The target is the NIP7 homolog, a eukaryotic protein involved in biogenesis of the 60S ribosomal subunit.

Target sequence: MRPLTEEETKKLFDKLAQYIGPNTAHLLQQKGTKSAGVAPFNNGKTTGNNGSNDDDDGDDGEEQNSQQTYVFRLHKNRIWYMPLRLAKLASCVAKSNLMGIGVLFAKVTHHGHVRLQVTALEYIAQYSLFKVWLKPSQEQKFLYGGHVTRAGLGRITEATPRHQKVAVFSMGDVPLGFGVAALGTLECRRCEMNSTVLFHEADVGEYLRNEARLT

Starting 72-residue minibinder: GFFSLRVFLPRRFPDGRVFVSPLQWVVQVKDESMFDLMAEEVVEEVLARVPESLRRYIRIRSSSGDFIDLAR

Here is the predicted structure of the unmutated complex.
């Protein structure tokens, strides 16, 4: 696998930025491994939250504060995401023998278009600037590729612009996929219950149905 | 064929519930010795990223389809 070109990097980050804005910077520096097995992050629970003791025992010891470089690599028209040390290990494998390593972020079409994959949803959902929550009545519809109407809208972030890329969640905060706000927040408050408020773009249901069983 | 490993990461919600997301770490190669080496490195990376309280929820699927329970 090879590094992305500057142009490929720009295309990828332009797509990511539509969902996560400036939080793209967090993708390149993650809390690292190899330090005594301490988990580098706790799903962001501590950041910005109510400081439940911040158990910052402070020292985040050298290990807990160490940043590790994460990289994107292109291989077989797919963009993979991994720590730099794994990318170096992968460079020791002949191209014909390597199919993939790390997290699949995107596929690249023959025309060079970058298409984010639902396997990146963890990062899109974690860092998304704008969010939509679905009522149970339309979760299944969304998970099968359907658009969502006002009747299925449970919650939407304040000041969401019309046509904004959004991460999509259940009312229980389970990430379901990502899509596009068909209407902005104010429009959603006053539109008819049958008006489309969310366009579907990707969902975890399609992924799970197309993958081999976990068991 | 290929030697394949997929490692699925658990998440914890603020209310304490745990679920397994579609986020997965993949190793897929044709060479068994390279597969063993790369799979070991990926598992180490995953264990270091996941809080100890969630490690028992990590799920691993190999090319044979078996799950490996890391909690033991």
């Amino acid at each position: 696998m090879r590094p992305l070109t500057e142009e490929e990097t720009k295309k990828l980050f332009d797509k990511l930025a539509q969902y996560i804005g400036p939080n793209t910077a967090h993708l390149l520096q993650q809390k690292g491994t190899k330090s005594a097995g301490v988990a580098p992050f706790n799903n962001g629970k501590t950041t910005g939250n109510n400081g439940s003791n911040d158990d910052d025992d402070g020292d985040d010891g050298e290990e807990q504060n160490s940043q590790q470089t994460y990289v994107f690599r292109l291989h077989k028209n797919r963009i993979w995401y991994m720590p730099l040390r794994l990318a170096k290990l992968a460079s020791c494998v002949a191209k014909s023998n390597l199919m993939g390593i790390g997290v699949l972020f995107a596929k690249v079409t023959h025309h060079g278009h970058v298409r984010l994959q639902v396997t990146a949803l963890e990062y899109i959902a974690q860092y998304s600037l704008f969010k939509v929550w679905l009522k149970p009545s339309q979760e299944q519809k969304f998970l099968y590729g359907g658009h969502v109407t006002r009747a299925g809208l449970g919650r939407i972030t304040e000041a969401t612009p019309r046509h904004q890329k959004v991460a999509v969640f259940s009312m229980g905060d389970v990430p379901l996929g990502f899509g596009v706000a068909a209407l902005g927040t104010l429009e959603c408050r006053r539109c008819e219950m049958n008006s489309t408020v969310l366009f579907h773009e990707a969902d975890v249901g399609e992924y799970l149905r197309n993958e081999a069983r976990l068991t | 064929g290929f030697f394949s490993l997929r490692v699925f990461l658990p998440r914890r919600f603020p209310d304490g519930r745990v679920f397994v997301s579609p986020l997965q770490w993949v190793v897929q190669v044709k060479d068994e010795s390279m597969f063993d080496l790369m799979a070991e490195e990926v598992v180490e990376e995953v264990l270091a990223r996941v809080p100890e309280s969630l490690r028992r929820y990590i799920r691993i699927r190999s090319s044979s389809g078996d799950f490996i329970d890391l909690a033991r």

The site centers on target residues Met99 to Val103, whose backbone pairs with the binder's third strand. On one side, target Tyr70, Pro83, Arg85 and Leu89 face the binder's helix; on the other, target Glu122, Val174 and Tyr207 meet its strands and an adjoining loop. All structures and outcomes here are computed, and none is measured. Each round makes replacements in the parent sequence, the best binder so far. Residues named as contact partners belong to the target.

## Round 1

The first replacements are R17H, E45Y and R61M. Binder Arg17 hydrogen-bonds to the Gly172 backbone, and Arg61 has no stable partner. Binder Glu45 hydrogen-bonds to Thr33 and Tyr70, touches Pro83 and forms a salt bridge with Arg85.

As a variant of the parent sequence, this design is predicted to be a weaker binder and is dropped. The tyrosine keeps only Pro83, while the histidine and methionine graze the target. The lost polar contacts may together explain the decline.

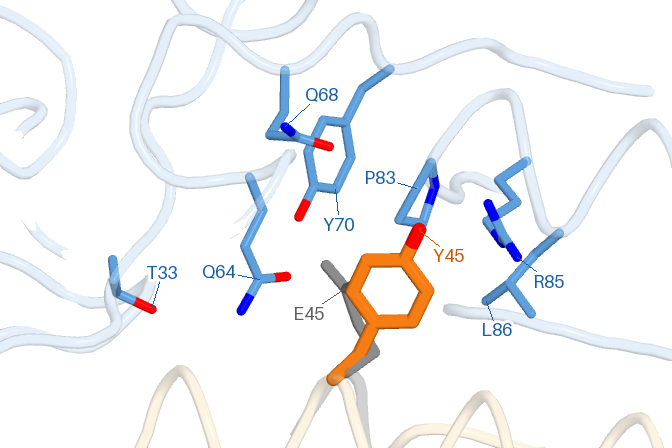
E45Y near target Tyr70, Pro83 and Arg85, with the old side chain gray, the new one orange and target residues blue. Only one of the repeated predictions is pictured each time, with dashes for its possible hydrogen bonds; some don't hold up in repeat predictions, and the text doesn't count them.

## Round 2

P22M replaces a loop proline resting against Val204 and Tyr207, and V29W a third-strand valine touching Leu98. Owing to these replacements, the modelled complex weakens greatly, and neither is kept. The methionine retains the proline's partners, while the tryptophan adds Ala90, Ala94 and Ile101. The binder shifts, possibly because the bulky indole does not fit the original arrangement.

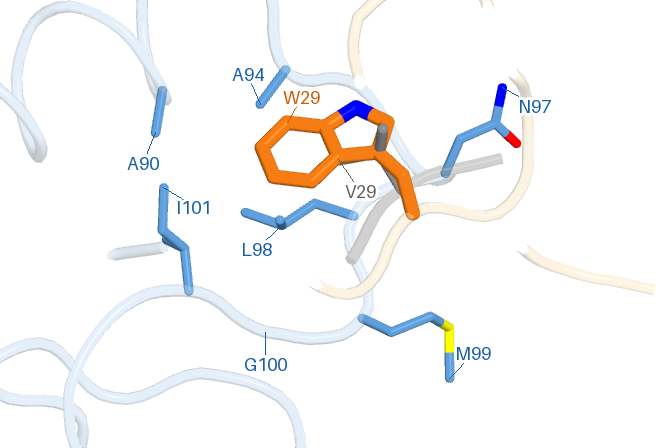
V29W near target Ala90, Ala94, Leu98 and Ile101.

## Round 3

F13Y, S21Y and E45M alter binder Phe13, which touches Asp173 and Val174; Ser21, which hydrogen-bonds to Glu122; and Glu45, the partner of Arg85. The variant is expected to bind about as well as the parent sequence, which stands. Both tyrosines reach Pro175, and the methionine keeps only Pro83. The lost polar bonds are apparently either dispensable or offset by new packing.

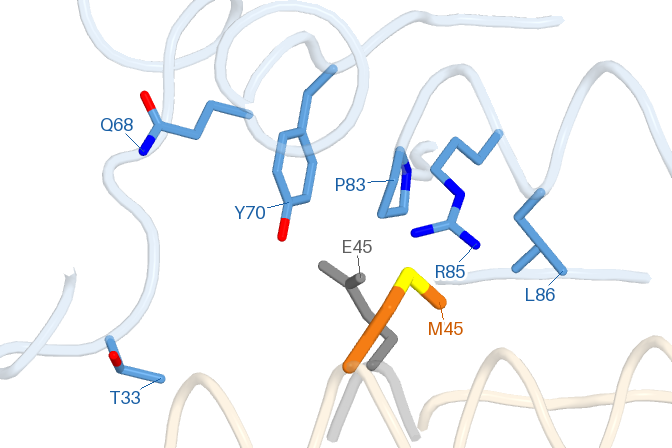
E45M near target Tyr70, Pro83 and Arg85.

## Round 4

This round combines F8I, Q24F and W25L. Binder Phe8 grazes Tyr207, Gln24 hydrogen-bonds to it, and third-strand Trp25 lies against Tyr70, Pro83, Leu86 and Val103. The variant is predicted to be a far weaker binder and is discarded. The binder shifts, its new phenylalanine touches Tyr207 without the hydrogen bond, and the leucine reaches only Gly102 and Val103. Leucine is probably too small to cover the indole's surface, although its effect is not isolated.

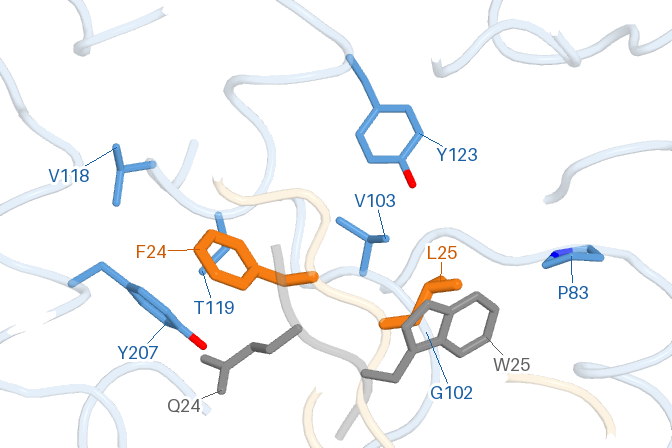
W25L and Q24F near target Gly102, Val103 and Tyr207.

## Round 5

E44D, R61W and F67L change binder residues with no persistent target contact. With these replacements, the computed complex holds much as before, and the parent sequence is retained. Only the tryptophan finds a partner, the terminal Thr215, a peripheral contact that seems to add little.

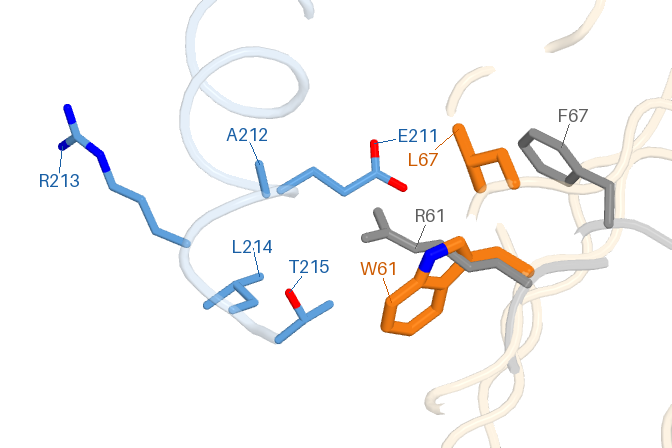
R61W and F67L, with target Glu211 to Thr215.

## Round 6

R6M replaces a first-strand arginine salt-bridged to Glu211, and R61Q an unengaged one. Predicted binding roughly matches that of the parent sequence, so neither is adopted. The methionine has no lasting contact, the glutamine brushes Glu211, and the binder shifts. This salt bridge appears dispensable.

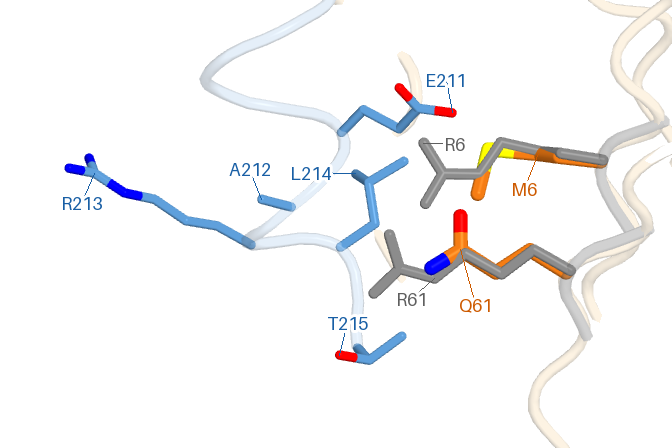
R6M and R61Q, with target Glu211 to Thr215.

## Round 7

L37R and M38L lie in the binder's helix, where Leu37 grazes Leu89 and Met38 touches Leu89, Ala90, Val93 and Ile101. The variant is predicted to be a stronger binder and becomes the parent sequence.

The arginine now rests against Leu89, presumably through its aliphatic stem, and the leucine retains Leu89 and Ile101. Farther away, binder Leu23 gains Thr119 and Leu121, while binder Pro22 loses Val204 and Tyr207. The helix may sit better on this hydrophobic patch, but neither replacement can be credited alone.

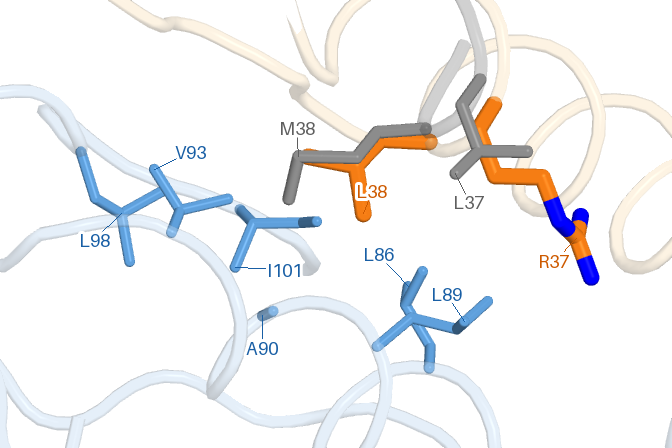
M38L and L37R near target Leu89, Val93 and Ile101.

## Round 8

W25I and E45Y replace binder Trp25, now against Tyr70, Met82, Pro83 and Val103, and Glu45, which hydrogen-bonds to Tyr70 and touches Pro83. Owing to this pair, the modelled complex weakens, and both are dropped. In a shifted binder, the isoleucine meets Phe41 and Gly102, and the tyrosine Pro83 and Arg85. Neither holds Tyr70, which plausibly contributes to the decline.

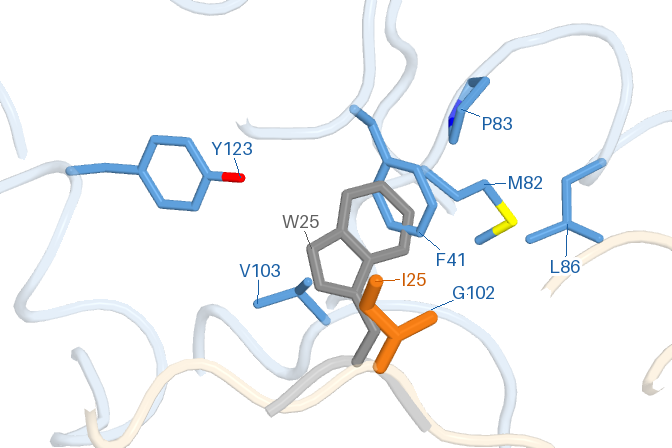
W25I near target Phe41, Pro83 and Gly102.

## Round 9

The replacements are Q28T, E45D and A48S. Binder Gln28 pairs through its backbone with Met99 and Gly100, Glu45 engages Tyr70 and Pro83, and Ala48 skims the loop around Thr33. The variant is expected to bind more loosely and is set aside. The threonine preserves strand pairing, and the serine merely brushes Gln68. The aspartate forms a salt bridge with Arg85 but loses Tyr70 and Pro83, suggesting that its shorter reach is a cost.

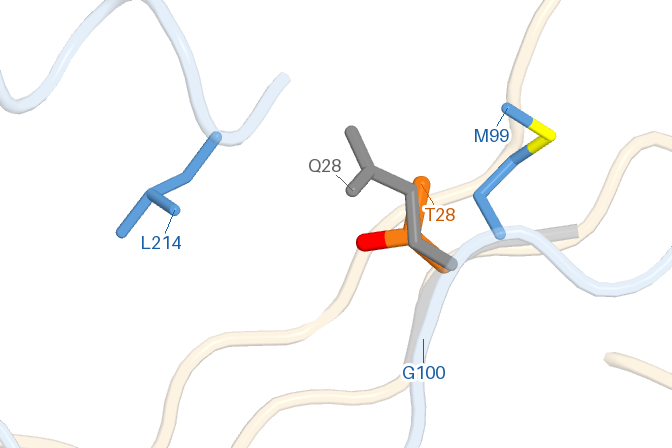
Q28T near target Met99 and Gly100.

## Round 10

L23F replaces a loop leucine touching Thr119, Leu121, Val204 and Tyr207. K30L replaces a lysine that contacts Asn97 and Met99 and hydrogen-bonds to the Ser96 backbone. As a variant of the parent sequence, this is a weaker predicted binder and is not kept. The phenylalanine lies instead against Val103, Glu122 and Tyr123, and the new leucine loses only the Ser96 bond. The ring may be too bulky for this loop's previous seat.

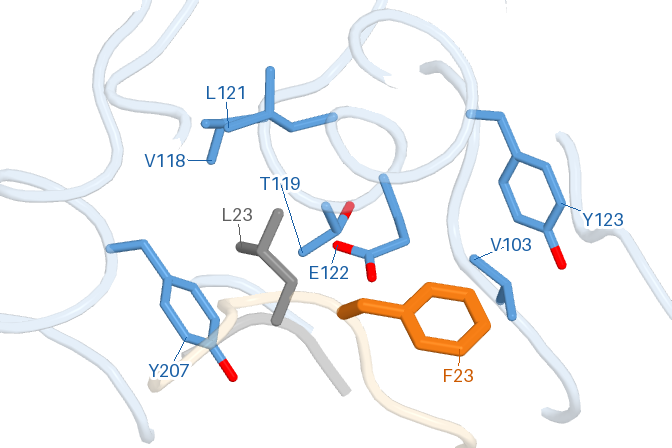
L23F near target Val103, Glu122 and Tyr123.

## Round 11

F13A, L23S and Q28E alter binder Phe13, against Asp173 and Val174; Leu23, against Thr119, Leu121, Val204 and Tyr207; and Gln28, paired with Met99 and Gly100. Owing to these replacements, the computed complex strengthens, and all three enter the parent sequence.

The serine hydrogen-bonds to the backbone of Thr119 and Glu122, and neighboring binder Pro22 gains Leu121. The alanine makes little contact, but binder Pro14 and Phe19 pick up Asp173 and Pro175, respectively. The glutamate preserves strand pairing. A small hydroxyl side chain satisfying backbone groups is a plausible source of the gain, though it is not tested alone.

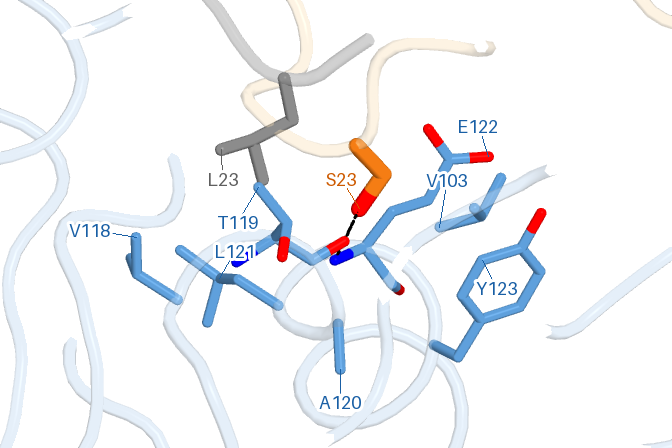
L23S near target Thr119, Leu121 and Glu122.

## Round 12

S23D replaces that backbone-bonded serine, and E41Y a helix glutamate that lies along Leu86 and Leu89 and forms a salt bridge with Arg85. Predicted binding is looser, so the parent sequence stands. The aspartate touches Glu122 without the serine's hydrogen bonds, and the tyrosine loses Leu89 and the salt bridge. These losses, perhaps with repulsion from target Glu122, could explain the result.

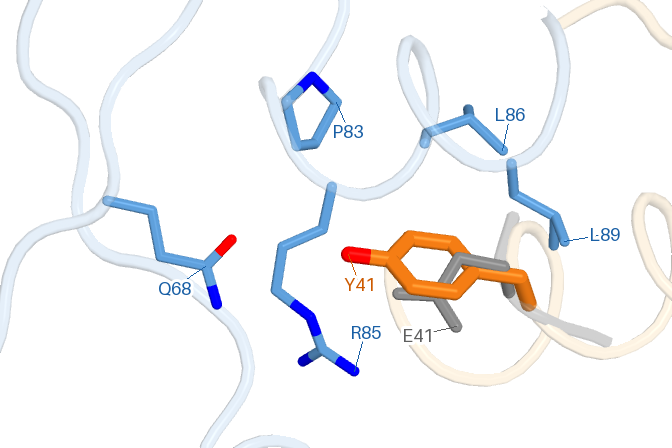
E41Y near target Arg85, Leu86 and Leu89.

## Round 13

S23A changes the serine bonded to Thr119 and Glu122, and W25N the tryptophan covering Tyr70, Pro83 and Val103. The variant is predicted to be a much weaker binder and is discarded. The alanine touches Glu122 but has no hydroxyl to offer, and the asparagine scarcely reaches Gly102 and Val103. Lost hydrogen bonding and lost aromatic packing may both contribute.

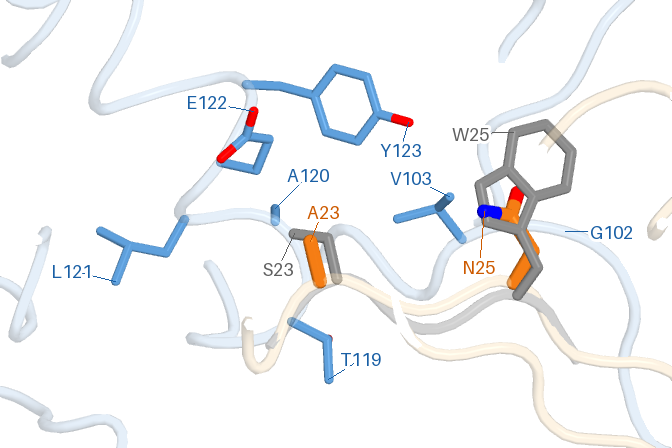
S23A and W25N near target Val103, Thr119 and Glu122.

## Round 14

K30N replaces the lysine contacting Ser96, Asn97 and Met99, and M34W a helix methionine touching Val93. With this pair, the modelled complex is about as stable as before, and neither is carried forward. The asparagine keeps only Asn97, including the backbone hydrogen bond, while the tryptophan adds Cys92. The changes may be minor or may cancel.

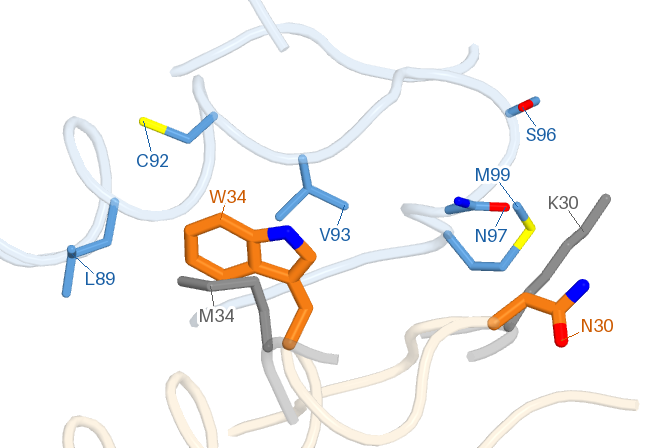
K30N and M34W near target Cys92, Val93 and Asn97.

## Round 15

Q24E and W25Q alter binder Gln24, against Tyr207, and Trp25, against Tyr70, Pro83 and Val103. The variant is expected to bind far more loosely and is dropped. The glutamate hydrogen-bonds to Tyr207 but sits near the like charge of Glu211, and the glutamine only skims Gly102, Val103 and Tyr123. Loss of the indole is again a likely cause, possibly compounded by repulsion.

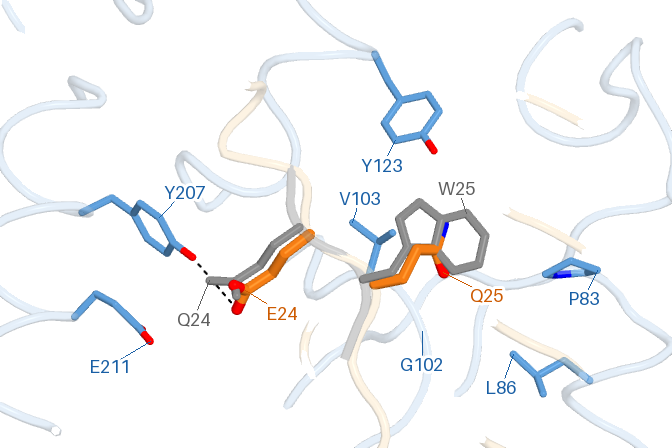
Q24E and W25Q near target Val103, Tyr207 and Glu211.

## Round 16

This round combines F19V, A48S and S62D. In the binder, second-strand Phe19 covers Val174 and Pro175, Ala48 grazes Gly32 and Thr33, and Ser62 has no stable partner. The variant is a weaker predicted binder and is not kept. The valine loses both partners while the other positions change little, so the missing ring is the likeliest cause.

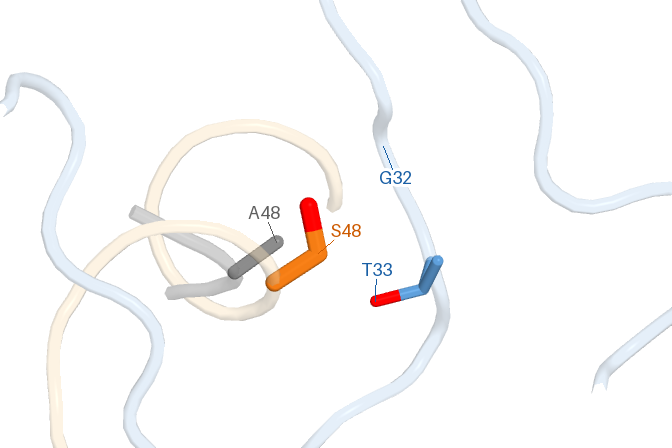
A48S near target Gly32 and Thr33.

## Round 17

S21V replaces the loop serine hydrogen-bonded to Glu122, while E40R and S63T change residues without lasting contacts. Owing to these replacements, the computed complex weakens, and the parent sequence stands. The valine touches Glu122 without that bond, and the binder backbone at positions 21 and 22 gains hydrogen bonds to Tyr207. Since the serine's bond is also lost without penalty in round 3, the contacts do not clearly explain the decline.

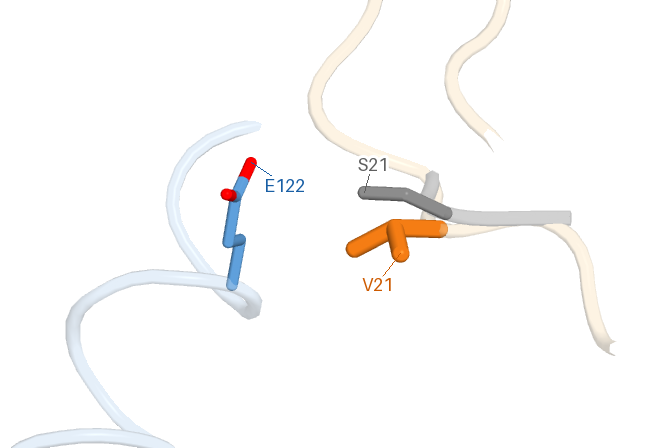
S21V near target Glu122.

## Final design

The best design is that of round 11. It carries F13A, L23S, Q28E, L37R and M38L, has a confidently modelled interface, and is predicted to bind far better than the starting design.

Final sequence: GFFSLRVFLPRRAPDGRVFVSPSQWVVEVKDESMFDRLAEEVVEEVLARVPESLRRYIRIRSSSGDFIDLAR

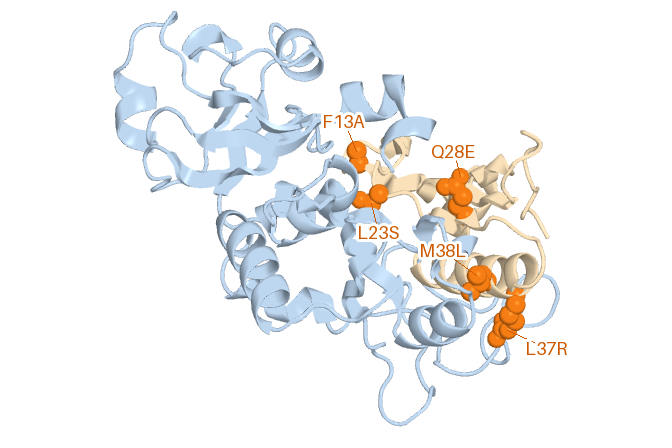
The final complex, with the target pale blue, the binder pale orange and side chains that differ from the start as orange spheres.

Because replacements always come in groups, preferences at single positions are inferences. The predictions favor a binder strand whose backbone, at positions 26 and 28, pairs with target Met99, Gly100 and Gly102, and which lays Trp25 across target Tyr70, Pro83 and Val103. Every variant lacking that tryptophan fares worse. They also favor an aromatic binder Phe19 over target Val174 and Pro175, and a small, hydrogen-bonding Ser23 against the backbone of target Thr119 and Glu122.

In the binder's helix, the favored arrangement sets Arg37 and Leu38 against target Leu89, with glutamates at 41 and 45 near target Arg85, although methionine at 45 is tolerated in one combination. The predictions disfavor smaller side chains at binder positions 19 and 25, bulky rings at 23 and 29, tyrosine at 41 or 45, and acidic residues at 23 and 24, close to target Glu122 and Glu211.